# Shaping a nanobody against a Cenarchaeum restriction endonuclease

The target is a restriction endonuclease from unclassified Cenarchaeum.

Target sequence: MITDINLLSSLGGIVPGKISSEEFADTTKVSTNSAINMMEWWHQRGVGDVCDDCNYVYNTGSRLEAGIILIQRGISIRDVTTYLDWRDFEGLTGCILESEGFDVQYNLMMKSPRSEIDVVGIKMNTALLIDCKHWRRDVPYTVATKQTLRAEQWTTLHKMTAVPVIVTIHQERFTMHDVPIIPISKFRSFTEDFFGNIEHIKSIK

Starting nanobody, numbered sequentially along its chain: QLQLVESGGGLVQAGGSMRLSCAASRNFNIIAMGWHRQAPGKQRELVAKIGDDLIIYADSVKGRFTISRDNTKNTVYLQMNSLKVEDTAVYYCAAFFLNQLRRYWGQGTQVTVSS

Predicted structure:
Amino acid sequence: MITDINLLSSLGGIVPGKISSEEFADTTKVSTNSAINMMEWWHQRGVGDVCDDCNYVYNTGSRLEAGIILIQRGISIRDVTTYLDWRDFEGLTGCILESEGFDVQYNLMMKSPRSEIDVVGIKMNTALLIDCKHWRRDVPYTVATKQTLRAEQWTTLHKMTAVPVIVTIHQERFTMHDVPIIPISKFRSFTEDFFGNIEHIKSIK
Amino acid sequence: QLQLVESGGGLVQAGGSMRLSCAASRNFNIIAMGWHRQAPGKQRELVAKIGDDLIIYADSVKGRFTISRDNTKNTVYLQMNSLKVEDTAVYYCAAFFLNQLRRYWGQGTQVTVSS
């Protein structure tokens, strides 16, 4: 029987590549027998592809896939996010948006001037422009200012209402220069209520 | 809705070559695509997978098969050279989306290698 604590720590072994049970065991600091059991447990739930006998292939996003399974089992989103890198954190943010019906793009590049938006969610001719801060410390003032400038650039290019937002690991929800700062644990409820609350949220037209 | 359209299978003599194609109906948020195969009486196994920074081959096909991706056409290809009878299988295209936690599968295409 694999405990929730052991499943959580096993996320560290799910890295892109063809991974042996010995490599998994080394990374997660468990016995090879435990690693075999963990990898099979994940495979039965759709994480990893069997390749060359007992090796498993993971891709970018496999750890996020595993993390979401653990969240669905009742493991806290905060605990899972400590194992996610910045790319997986962007992915989690986008998954929440898509569950609420947004069309999502990642790492969207704009020109004149050159800038990048981590996650863009579009629904009902409105763009939610997300900057993801995979930090445990407070968000600096300049982050909100930069995201506002990106939203202004977006509106110029796409003629669509744009709402700048910053998503963090665990900082309390607040606003900074009218830009919402939302911890990942509260981001789903923010997106669920978004259109009902849009007139009270900073938007650029 | 996502659809994967496979083409290119069929009958070929041992030592021959064949190219499989798989086109996805949409491409943004697809982070990996690949080919799996299932021979009669065996489980489905990964043959090759391609992502942004990752290309993986099963040991049995290394040096003979090449996976590639055309991002402008949302298409993945499997070039199969030096085919062997043991490569006979149904080949399935797969695409992995970051946000749905599901692999999407094509309907499969039969590759038969005759001696």

Every structure and binding effect described here is a computer prediction, not a measurement.

## The CDR loops

Q: Binder I56 in CDR2 rests on target G17 and V57, while N99 in CDR3 touches target C95 and hydrogen-bonds to E98. What do I56→V and N99→S do together?

A: The variant ranks better and becomes the working design. V56 lies against target K18 and V57, and S99 only grazes C95 and E98. Smaller side chains may fit more easily, though neither substitution can be credited alone.

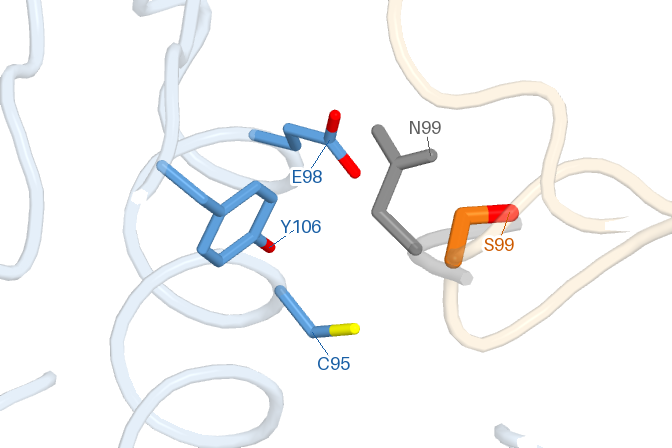
N99→S is shown with the old side chain gray, the new one orange, and target C95, E98 and Y106 blue. Dashes in these pictures mark polar contacts in a single prediction; some don't hold up in repeat predictions, and the text doesn't count them.

Q: Binder L54 in CDR2 leans on target N59. How does L54→N fare?

A: It ranks far worse. N54 merely brushes target P16 and G17, and binder V56 leaves target K18, although CDR3 gains some contact. The shorter, polar side chain probably cannot replace leucine's packing.

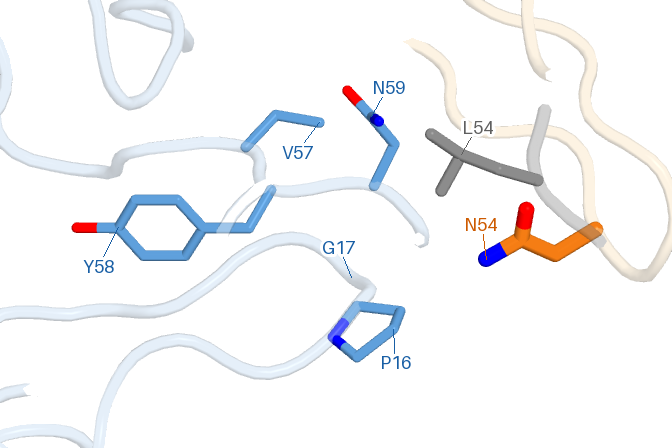
L54→N is shown with target P16, G17 and N59.

Q: Binder A32 in CDR1 also touches target N59. What follows from A32→L?

A: The modelled interaction gets much weaker, and no reliable binding arrangement emerges. There may be too little room for leucine.

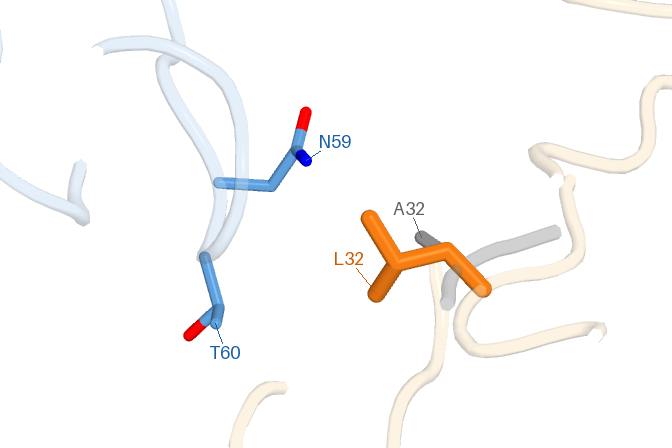
A32→L appears beside target N59 and T60.

Q: Binder R103 in CDR3 forms a salt bridge with target D49. What happens with R103→M?

A: This variant ranks far worse and cannot be placed on the target with confidence. Methionine is long but uncharged, so losing the charge pair is the likely cause.

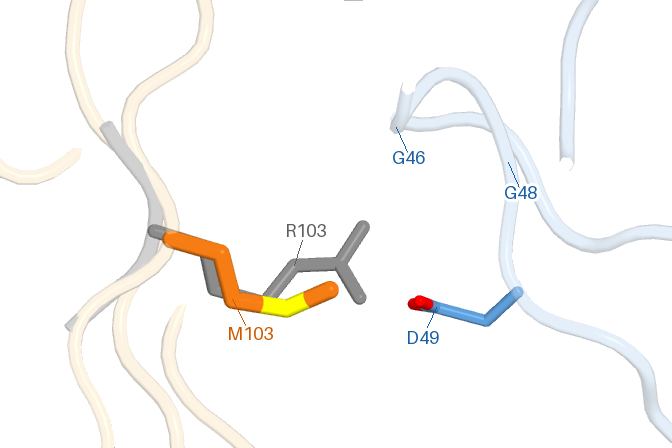
R103→M is laid onto the earlier design's pose, near target G46, G48 and D49.

Q: Binder S99 makes only faint contact with target C95 and E98. What is the effect of S99→H?

A: The modelled interaction gets weaker. H99 reaches target L64 and Y106, but binder N29 loses its hydrogen bond to the target V104 backbone, and binder I31 and L54 leave target T60 and N59. Accommodating the ring seems to displace the other loops.

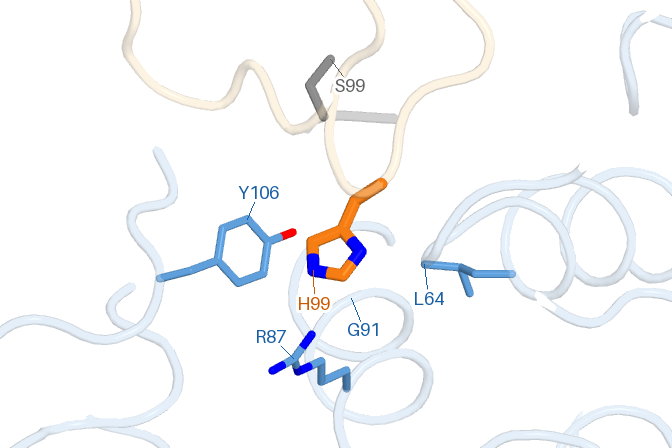
S99→H is shown with target L64 and Y106, the old binder laid onto the new pose.

Q: In CDR2, binder D53 hydrogen-bonds to target T60, and L54 meets target N59. Where do D53→E and L54→I leave the ranking?

A: The pair ranks worse. E53 keeps the hydrogen bond and adds a salt bridge to target R87, while I54 touches target P16 and N59. Binder N29 again loses its bond to target V104, which may outweigh these gains.

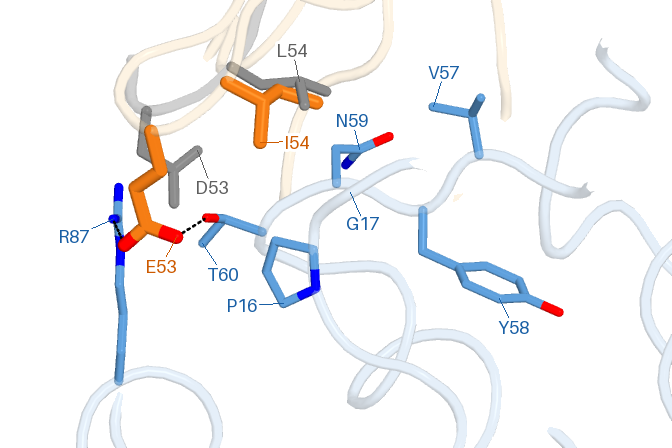
D53→E and L54→I are drawn with target P16, N59, T60 and R87.

Q: Binder K49 in CDR2 pairs with the charge of target D49 and hydrogen-bonds to N59, while S99 grazes target C95 and E98. What about K49→Q with S99→L?

A: Together they weaken the modelled interaction. Q49 keeps the hydrogen bond but has no salt bridge, and L99 settles on target E98 and Y106. Binder A32 and L54 leave target N59, and the bond from binder N29 to target V104 disappears. Lost charge, added bulk or both could be responsible.

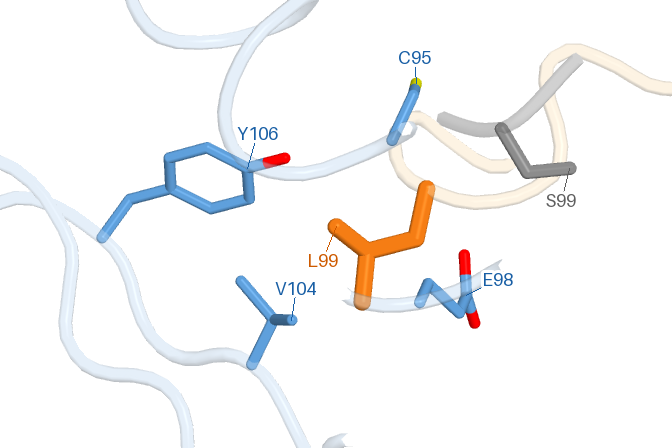
S99→L is shown with target C95, E98, V104 and Y106.

Q: Binder I31 in CDR1 sits against target T60. How does I31→V compare?

A: It ranks better, and V31 joins the working design. Valine still touches target T60, while binder framework residue H36 loses contact with target D49. These contacts do not explain the gain.

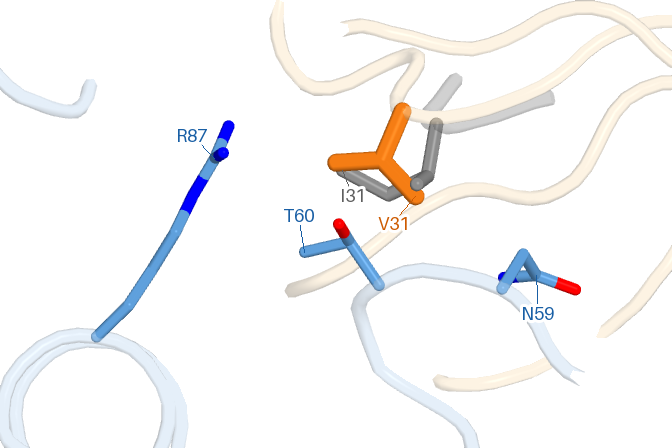
I31→V appears with target N59, T60 and R87.

## Binder positions 54, 99 and 103

Q: In the working design, L54 now contacts target G17 and N59, and S99 lies on target V104 and Y106. What comes of L54→E with S99→N?

A: The modelled interaction gets much weaker. E54 touches only target P16, while N99 hydrogen-bonds to target E98 and Y106. Binder F96 and L101 lose contact with target G61 and L64, respectively. A polar residue at 54 is again a plausible culprit, but it is not tested alone here.

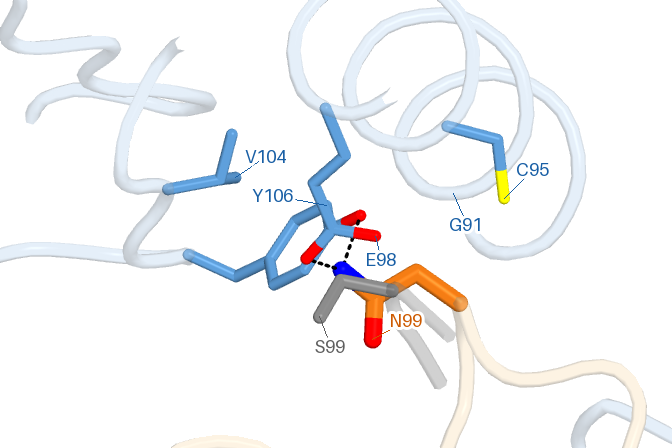
S99→N is drawn with target E98, V104 and Y106.

Q: With binder S99 on target V104 and Y106, and R103 paired with target D49, what do S99→D and R103→Y do?

A: The variant ranks far worse, with no dependable model of the complex. It removes a positive charge near target D49 and adds a negative one near target E98, and either could be costly.

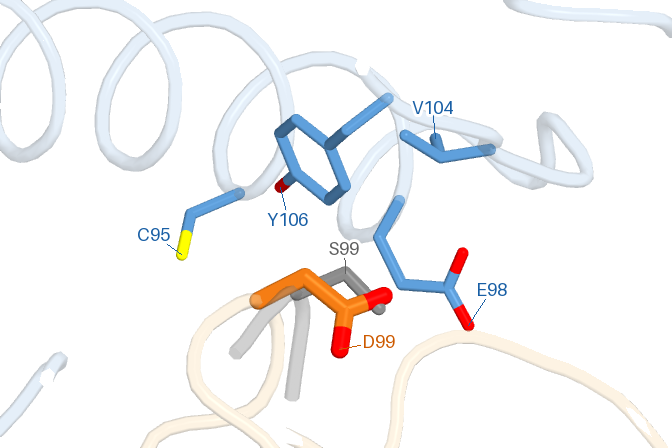
S99→D is overlaid on the earlier design's pose, with target C95, E98, V104 and Y106.

Q: Starting from those same contacts, what if S99→N accompanies R103→Y?

A: This too ranks far worse, and its placement is uncertain. Asparagine is neutral, so a negative charge at 99 cannot account for both results. The shared loss of arginine could.

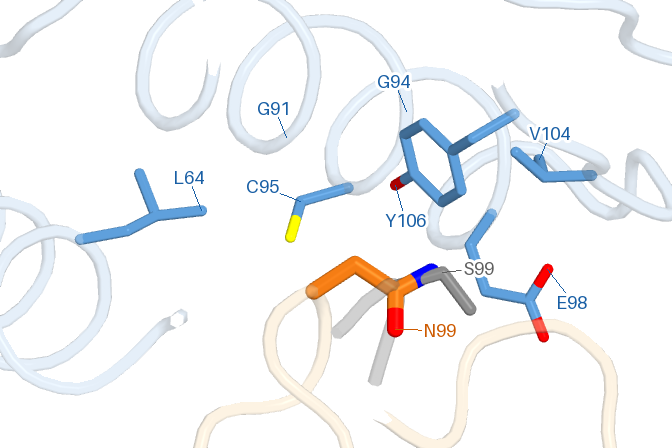
S99→N is laid onto the earlier design's pose, near target C95, E98 and Y106.

Q: Binder L54 touches target G17 and N59, and S99 touches target V104 and Y106. How does L54→E perform alongside S99→L?

A: The result is a much weaker modelled interaction. L99 spreads across target G94, C95, E98, V104 and Y106, but E54 meets only target P16, and binder D52 loses a salt bridge to target R87. Broader contact at 99 does not rescue the variant, which fits a preference for nonpolar packing at 54.

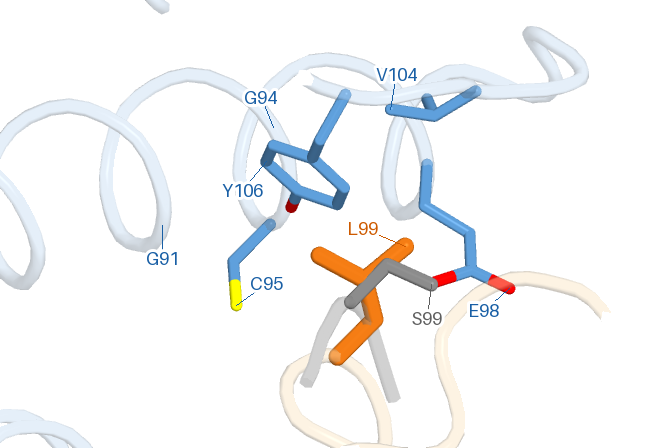
S99→L is shown among target G94, C95, E98, V104 and Y106.

Q: What does R103→L do alone, at the binder position that pairs with target D49?

A: It ranks far worse and yields no trustworthy arrangement. As with methionine, a hydrocarbon-rich side chain appears to be a poor partner for the acid.

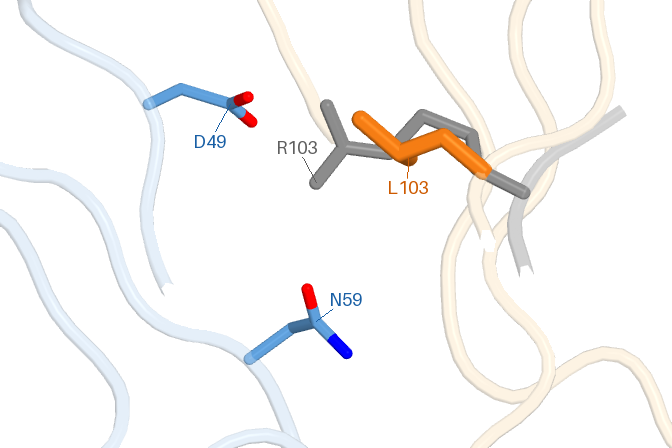
R103→L is overlaid on the earlier design's pose, beside target D49 and N59.

## Along CDR3 and CDR1

Q: Binder F97 in CDR3 has no lasting contact with the target. Does F97→V change anything?

A: Yes, the modelled interaction gets stronger, and V97 enters the working design. Valine makes no consistent target contact either. An effect on loop shape is possible, but the contacts offer no explanation.

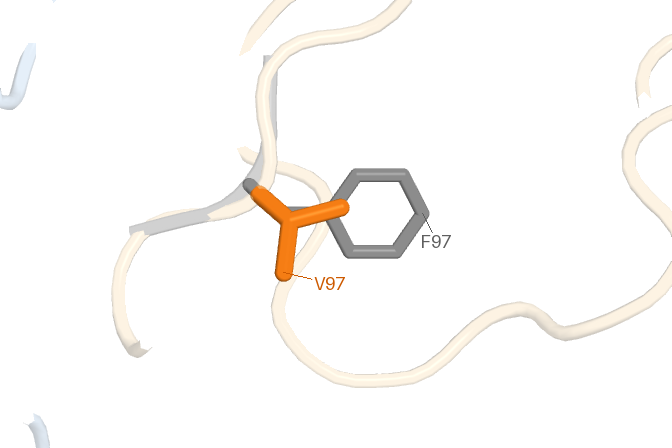
F97→V is shown with no target residue near enough to draw.

Q: Binder N29 in CDR1 hydrogen-bonds to the target V104 backbone and rests on Y106. What results from N29→R?

A: The variant ranks worse. R29 still touches target Y106 but lacks the hydrogen bond. Asparagine's short amide probably suits the distance to that strand better.

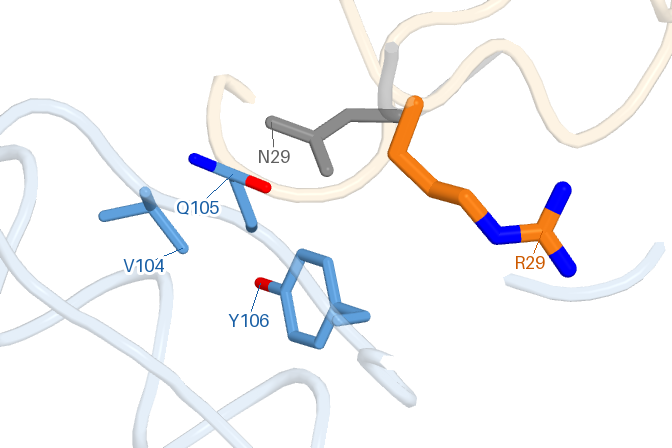
N29→R appears with target V104, Q105 and Y106.

Q: Binder R103 still holds its salt bridge to target D49. How does R103→Y fare by itself?

A: It ranks worse. Y103 hydrogen-bonds to target D49 and N59, and binder F96 loses contact with target E65. Those bonds may partly replace the charge pair. The drop is milder than in the earlier tyrosine variants, but they differ at binder positions 97 and 99, so the reason is unresolved.

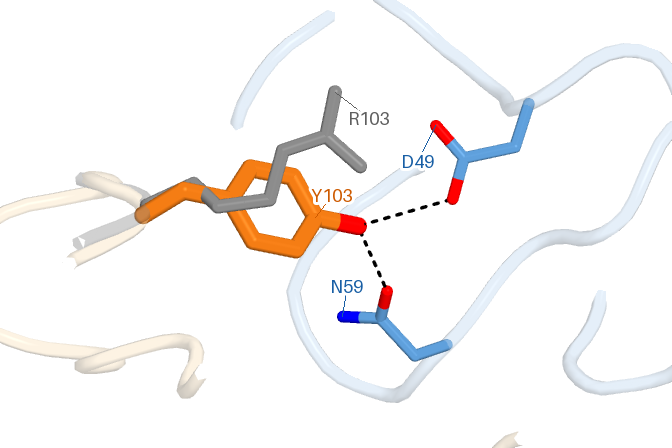
R103→Y is drawn with target D49 and N59.

## The whole interface

The best design carries I31→V, I56→V, F97→V and N99→S. It ranks far better than the start, and its interface is predicted with confidence.

Final sequence: QLQLVESGGGLVQAGGSMRLSCAASRNFNIVAMGWHRQAPGKQRELVAKIGDDLIVYADSVKGRFTISRDNTKNTVYLQMNSLKVEDTAVYYCAAFVLSQLRRYWGQGTQVTVSS

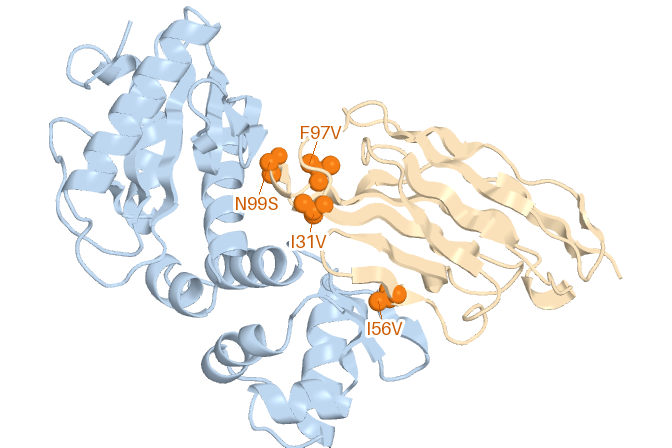
The final complex has the target in pale blue and the binder in pale orange, with side chains that differ from the start as orange spheres.

The predictions favor positive charge facing target D49: arginine at binder position 103 and, on less direct evidence, lysine at 49. Around target N59 and T60, they favor nonpolar binder residues of the appropriate size, namely valine at 31, alanine at 32 and leucine at 54. Beside target V104 and Y106, they favor asparagine at 29 for its backbone hydrogen bond and a small serine at 99, which in the final model also hydrogen-bonds to target E98. Valine is preferred to phenylalanine at 97, while valine at 56 is supported only together with S99.

Binder L46, F96, L98 and L101 supply further packing, and Y57, D59 and Q100 add polar contacts, though none of these is varied. The predictions argue against removing the charge at 103, putting a polar residue at 54, or adding bulk at 29, 32 or 99. New contacts are no guarantee of a stronger modelled interaction when existing ones are lost.